Mutations in a minibinder against a DUF4304 protein

The target is a DUF4304 domain-containing protein from Chloroflexota.

Target sequence, possibly a single domain: MKKANFERLIKKTFLSLETKFGFKKIKTEYHSGGVIVCFQNPTTEVILNYEIGEFPWVTIADINNPEIDRTSLDWLLVELGERKTPTTDEVFLPARMDDAQLEVELQKRSAQLLRFGADFLKGDFTLLPKLQKRAEDYLAECKKIADRYTIKS

Starting binder: MKKEIKDMTKEEFIELIKALARAARETKSKKNEAKRELIRKQVKKFFNRGSEEDLQEALKLFKEVF

In silico complex, binder last:
């Protein structure tokens, strides 16, 4: 997708974040194979990450408690019972998304953020410690899986 | 007793790849961010090329960070 088309899509797709929750887009950073878009209001940072060949990824941070690491929209969906696992199928995407597919995925992420993330968007981070615990437990399980295998010497 | 990558079943292979990719995407702290990105890129390289060497490098990077 051309940069101008992407910028127009982002403005349209995340308009409610700005108008309903007081966010401003503070940064769009293009890099080889991807883009990072940062939105902020007085309490909350939302980062959209998109890499070619992967699904868009949204993370959320409490900017007034920077010692607490950000969480992901995926962990929020797991906590709220909207998803069984924290990850998408992006590791197994057989093909790159075209522009129409990317638009659908961005609209999906925006709708999920607005519907299920409203407390975070308003600055209520009560769930953040629980999401961090889920992420920690998940990484411990990933480490157990990796520890089953030896590196060839 | 640990198992060599070459002896993995298809199910074990999928489980390991998912674990490495998922762990590399989780944002934990800024001090490890560069290493997480290296792991993510290495897992993506393996996914695109399918070589055992790429998987072993991804696992090596993972064990250095986690």
């Amino acid at each position: 997708m051309k940069k101008a088309n992407f910028e127009r899509l982002i403005k349209k797709t995340f308009l409610s974040l700005e108008t309903k929750f007081g966010f401003k887009k503070i940064k769009t950073e293009y890099h080889s194979g991807g883009v990072i878009v940062c939105f902020q209001n007085p309490t909350t940072e939302v980062i959209l990450n998109y890499e070619i060949g992967e699904f868009p990824w949204v993370t959320i941070a409490d900017i007034n408690n920077p010692e607490i690491d950000r969480t992901s929209l995926d962990w929020l969906l797991v906590e709220l019972g909207e998803r069984k696992t924290p990850t998408t199928d992006e590791v197994f995407l057989p093909a790159r998304m075209d522009d129409a597919q990317l638009e659908v995925e961005l609209q999906k992420r925006s709708a999920q953020l607005l519907r299920f993330g409203a407390d975070f968007l308003k600055g209520d981070f009560t769930l953040l410690p629980k999401l961090q615990k889920r992420a920690e437990d998940y990484l411990a399980e990933c480490k157990k899986i990796a520890d089953r295998y030896t590196i060839k010497s | 007793m640990k198992k060599e990558i070459k002896d993995m079943t298809k199910e074990e292979f999928i489980e390991l790849i998912k674990a490495l990719a998922r762990a590399a995407r989780e944002t934990k702290s800024k001090k490890n961010e560069a290493k997480r990105e290296l792991i993510r890129k290495q897992v993506k390289k393996f996914f695109n090329r399918g070589s055992e060497e790429d998987l072993q490098e991804a696992l090596k990077l993972f064990k250095e960070v986690f």

All structures here, and all effects of mutations on binding, are computed rather than measured.

The first variant applies A19D+K63E to the starting binder, the initial reference. Binder A19, in helix 1, rests against target C142 and I145, while K63, in helix 3, hydrogen-bonds to the backbone of target Y149. Predicted binding is much weaker, and no reliable pose emerges. Burying a charge at position 19 or removing the donor at 63 could be responsible.

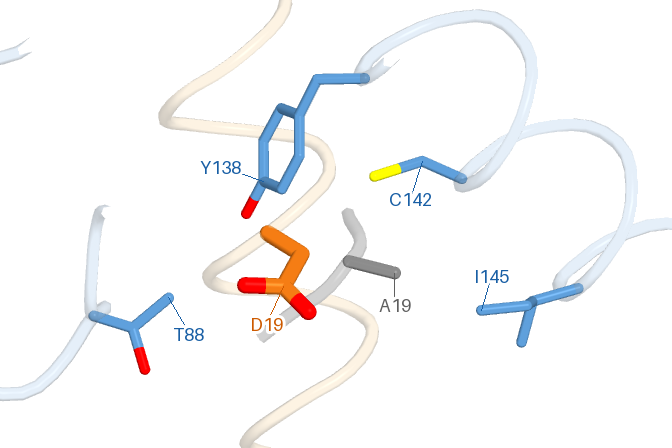
A19D near target Y138, C142 and I145, with the old side chain gray, the new one orange and target residues blue. Here and below, any dashes link polar atoms that lie close in one sampled model; the discussion ignores those that don't recur across predictions.

Next is K2T+L16Y+A21I+T27M. In the binder's loops, K2 grazes target residues 147 to 150 and T27 meets target R70. In helix 1, L16 lies against target A146 and Y149, and A21 against target V91. Predicted affinity decreases sharply. The binder cannot be placed with confidence, so contacts offer no explanation, although tyrosine may be too large for position 16.

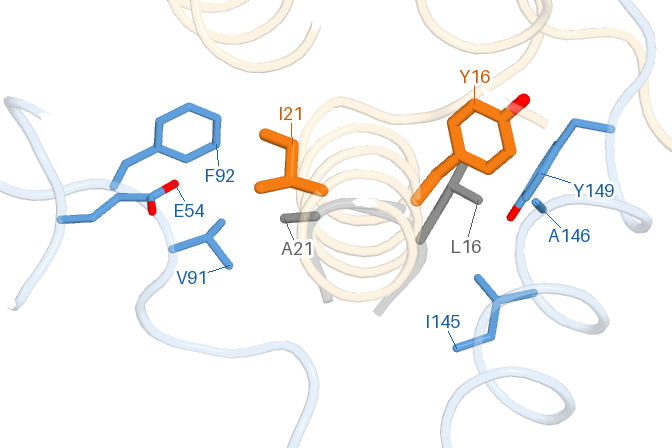
L16Y and A21I with target V91, F92, A146 and Y149.

E4M+L16F changes a loop residue that skims target T150, along with the leucine on target A146 and Y149. Predicted binding is reduced. M4 reaches target Y149 and F16 meets target I145 and A146, but the pose shifts and binder E15 loses its salt bridge to target R148. The larger ring may displace helix 1.

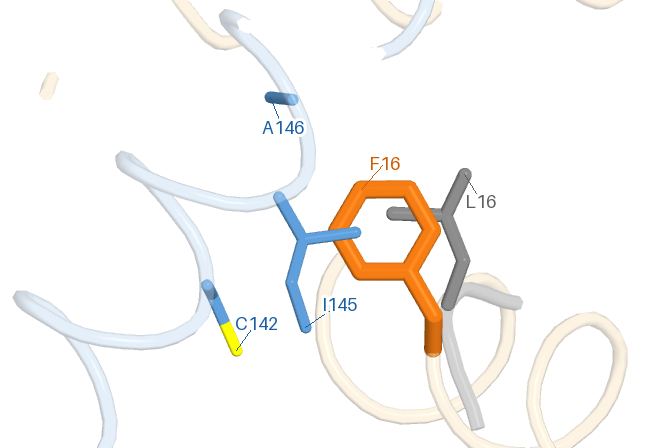
L16F beside target C142, I145 and A146.

K3E+S29T alters two binder loops. K3 pairs its backbone with those of target R148 and T150 and leans on target Y149, while S29 makes a backbone hydrogen bond to target D69. The pair is predicted to weaken binding. Both new residues make only glancing contact, and the pose moves. Backbone pairing may depend on the lysine side chain holding the loop in place.

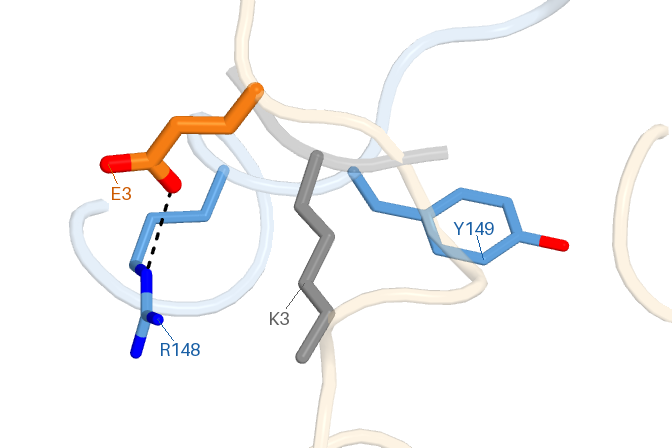
K3E beside target R148 and Y149.

E12K+E15R reverses two charges on helix 1, where E12 brushes target Y149 and E15 touches target I145 and pairs with target R148. Predicted binding is greatly reduced, with no dependable pose. Arginine at 15 would plausibly turn that attraction into repulsion, though E12K may contribute.

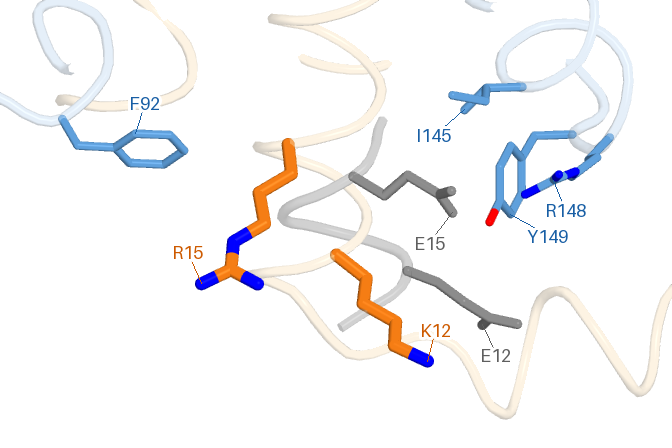
E12K and E15R overlaid near target I145, R148 and Y149.

E37R+F47A lies in helix 2. E37 has no lasting contact, and F47 sits against target F92 and L93. Predicted binding is much stronger, and this variant becomes the reference. R37 forms a salt bridge with target E29 and lies against target H31, while A47 still touches target F92. A positive charge probably suits this acidic region, but the smaller residue at 47 may also help.

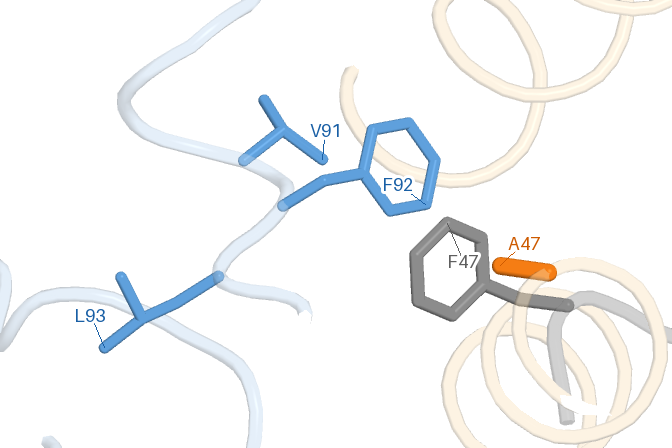
F47A beside target V91, F92 and L93.

R22D+R25K+E26Y+K28N covers the end of helix 1 and the following loop. R22 touches target residues 86 to 88 and hydrogen-bonds to target Y138, R25 rests on target W57, E26 hydrogen-bonds to target W75, and K28 contacts target D69 and E136. Predicted affinity increases, and all four mutations join the reference. D22 keeps the bond to target Y138, K25 adds a salt bridge to target E54, Y26 settles against target D74, W75 and P86, and N28 makes a backbone hydrogen bond to target R70. The broader aromatic contact and new charge pair are likely contributors, though neither is isolated.

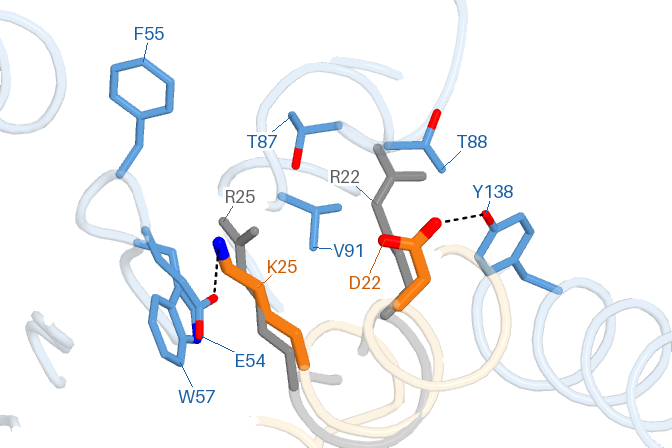
R22D and R25K with target E54, W57, T87 and Y138.

In R40K+L59I, the original helix 2 arginine pairs with target E51 and E54 and touches target W57, while the helix 3 leucine contacts target A146, Y149 and I151. Predicted binding is weaker. K40 retains both salt bridges but leaves target W57, and I59 keeps only target I151. These conservative changes seem to preserve chemistry at the expense of fit.

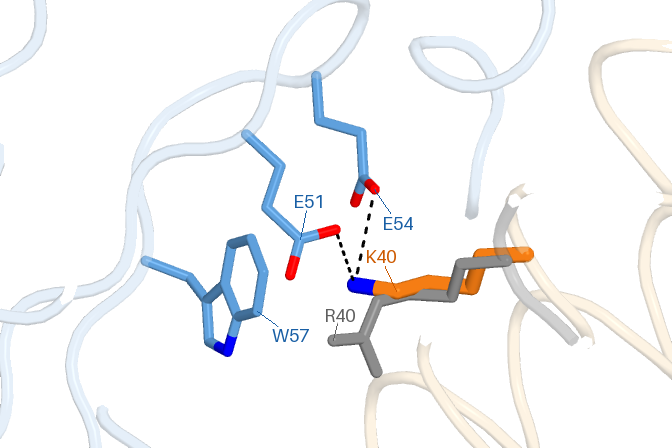
R40K with target E51, E54 and W57.

K2Q+K25R+L59N+K60E follows. Binder K2 lies along target residues 148 to 150, K25 engages target E54 and W57, and L59 and K60 share target I151. The combination is predicted to weaken binding substantially. Q2 gains hydrogen bonds, but N59 and E60 largely disengage, and R25 approaches target R109. Lost nonpolar contact and charge repulsion are both plausible causes.

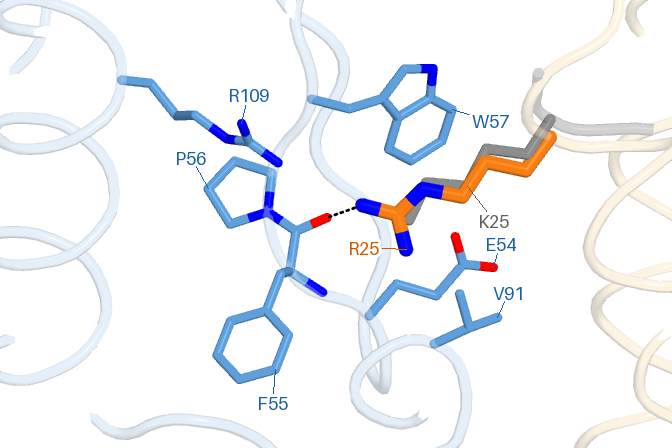
K25R near target E54, F55, W57 and R109.

M8F+N28P replaces loop residues that contact target Y149 and R70, respectively. Predicted binding is essentially unchanged, and the reference stays. F8 still meets target Y149, while P28 gives up the backbone hydrogen bond and nestles against target T59, R70 and T71. The added packing may offset the lost bond.

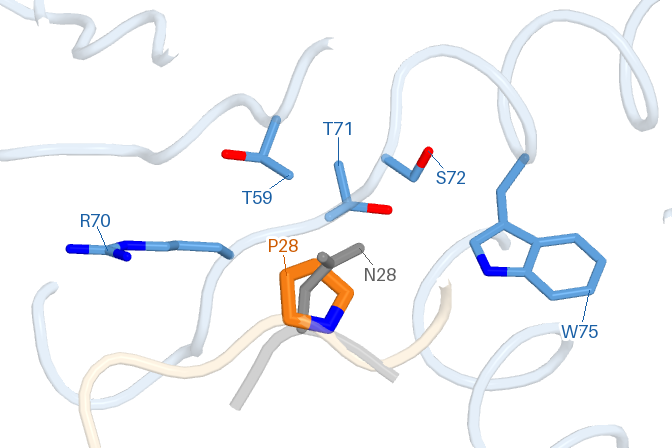
N28P with target T59, R70 and T71.

K3E+I5V+Y26R+F66E spans the binder. K3 pairs with the target's tail, I5 grazes target T150, Y26 covers target W75, and the terminal F66 contacts target L139 and K143. Predicted affinity decreases greatly. E3 detaches, V5 and E66 make little contact, and R26 gains a salt bridge to target D74 but leaves target W75. One new charge pair apparently cannot repay packing lost at several sites.

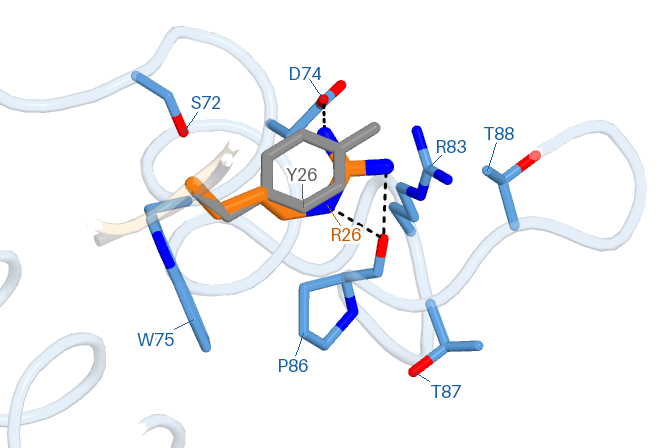
Y26R with target D74, W75 and P86.

L16G+L59I changes the two binder leucines that share target A146 and Y149. Predicted binding is far weaker. G16 hardly reaches the target, and I59 loses target A146. Glycine probably leaves a gap and may destabilize helix 1. Together with the aromatic replacements, this suggests that leucine is about the size position 16 accommodates.

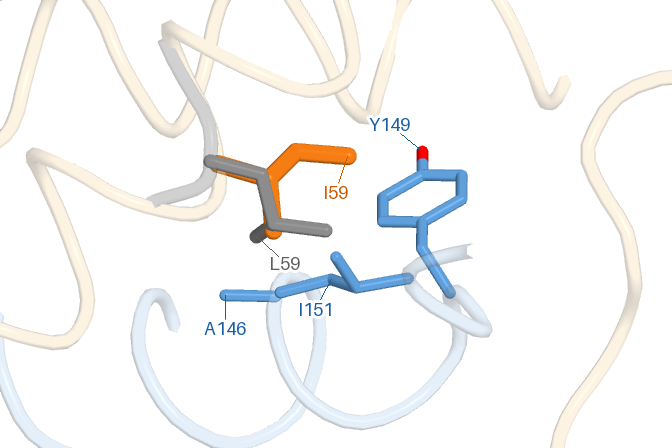
L59I with target A146, Y149 and I151.

K18A+F62P replaces a helix 1 lysine on target T88 and a helix 3 phenylalanine on target C142, K143 and A146. The result is a large decrease in predicted affinity. A18 touches target T88 and V91, whereas P62 has no stable contact. Proline is the likelier cause, since it removes the ring and tends to disrupt helices.

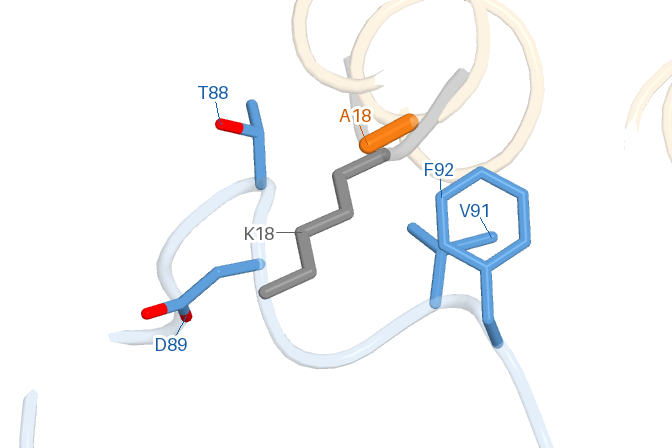
K18A with target T88, D89, V91 and F92.

Y26Q+S29N+R37K+V43Y changes the tyrosine on target W75, a loop serine near target D69, and helix 2 residues on target H31 and F92, respectively. Predicted binding is strongly reduced. K37 loses steady contact, and the other three new residues only skim the surface. The losses at 26, 37 and 43 probably add up.

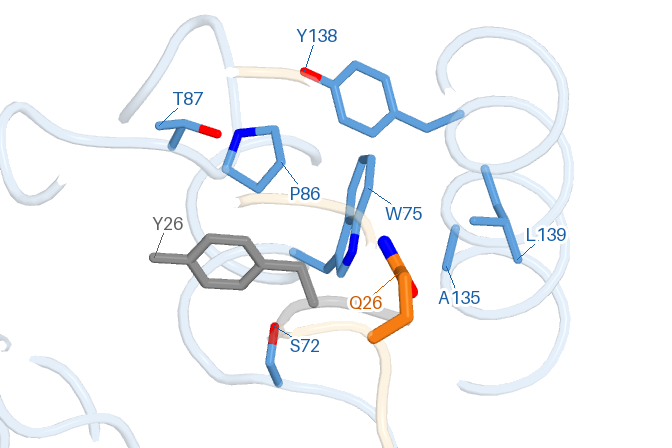
Y26Q with target W75, P86, Y138 and L139.

In E15D+D22Y+E33Q+F62K, binder E15 and helix 2 residue E33 begin with salt bridges to target R148 and R70, D22 bonds to target Y138, and F62 covers target C142 and A146. Predicted binding is much weaker. Y22 makes broad contact around target P86 and Y138, but both salt bridges vanish and K62 disengages, which likely outweighs any gain.

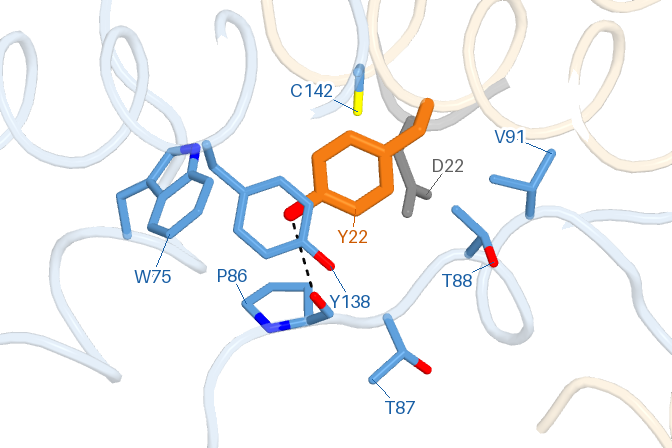
D22Y with target P86, T87, T88, Y138 and C142.

A23I+K25R enlarges two helix 1 residues, one on target C142 and the other on target E54 and W57. This is predicted to weaken binding markedly. I23 adds contact with target L139, and R25 bonds to the backbone of target F55 but again nears target R109. Crowding at 23 or repulsion at 25 may explain why the extra contacts do not help.

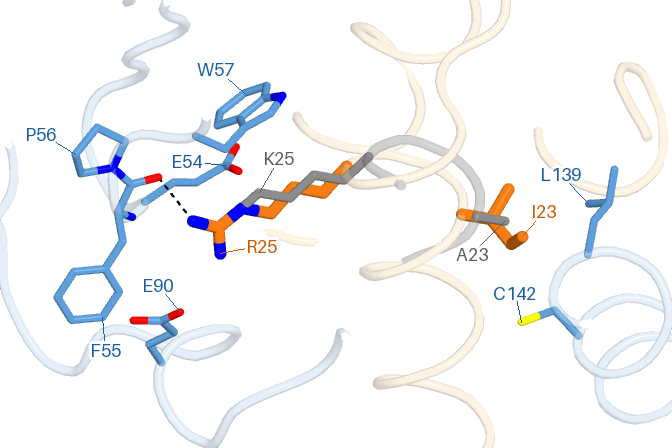
A23I and K25R with target E54, F55, W57, L139 and C142.

E4P+A21F changes a loop residue on target T150 and a helix 1 alanine that now touches target F92. Predicted binding is improved, making this variant the reference. P4 meets target S153, F21 lies against target E54, and binder I5 gains a backbone hydrogen bond with target T150. Proline may steady the loop for pairing while the ring fills spare room, but their effects cannot be separated.

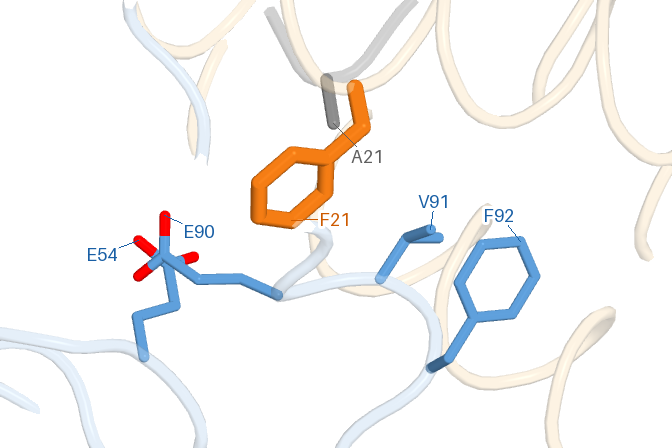
A21F with target E54, E90, V91 and F92.

E15D+A19Q alters helix 1 neighbors on target I145, with E15 also pairing with target R148 and A19 touching target C142. Predicted affinity decreases. Q19 keeps alanine's contacts, but D15 loses the salt bridge and most of its packing. Aspartate is probably too short, as the earlier E15D variant also suggests, though glutamine may add crowding.

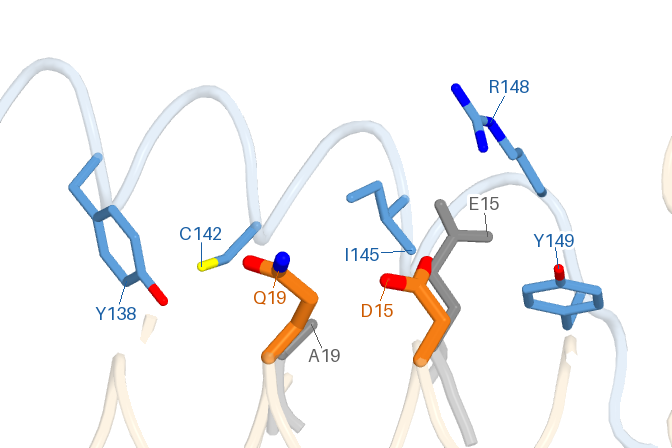
E15D and A19Q with target C142, I145 and R148.

The best design overall carries E4P+A21F+R22D+R25K+E26Y+K28N+E37R+F47A. Its predicted binding is much stronger than that of the starting binder, and its interface is modelled with confidence.

Final binder: MKKPIKDMTKEEFIELIKALFDAAKYTNSKKNEAKRRLIRKQVKKFANRGSEEDLQEALKLFKEVF

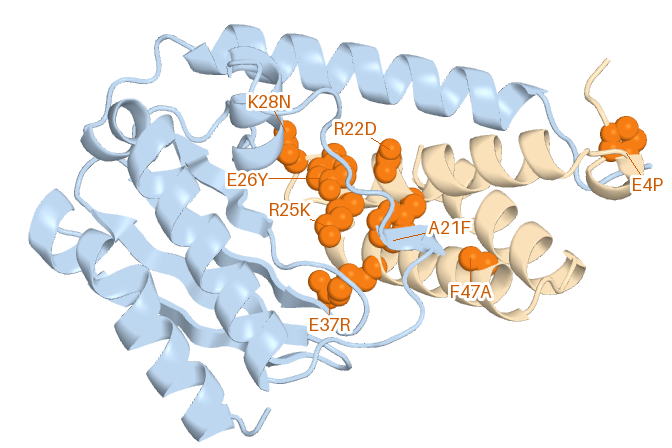
The final complex, with the target pale blue, the binder pale orange and side chains that differ from the start as orange spheres.

The predictions favor a binder that grips the target's last helix and tail with closely fitted nonpolar residues, although every preference here is inferred from mutations made in groups. That means leucine at binder positions 16 and 59 around target Y149, alanine at 19 and 23 against target C142, and phenylalanine at 62 and 66 along target L139, K143 and A146. Binder K3 and I5 add backbone pairing with the tail, with proline accepted between them, and position 15 appears to need the full reach of glutamate to meet target R148.

Across the rest of the site, the predictions favor tyrosine at binder position 26 against target W75 and P86, aspartate at 22 bonding to target Y138, and phenylalanine at 21 beside target E54. Binder K25, R37 and R40 supply positive charge to the patch around target E51 and E54, while binder E33 pairs with target R70. Loop positions 8 and 28 show some tolerance.

The changes to avoid, on these predictions, are charged or polar residues at the nonpolar contacts, glycine or proline at the helical anchors, extra bulk at 16, 19 or 23, and charge reversal at 3 or 15. Similar residues should not be assumed interchangeable: variants that swap lysine and arginine away from the final choices, shorten E15 or put isoleucine at 59 all have weaker predicted binding.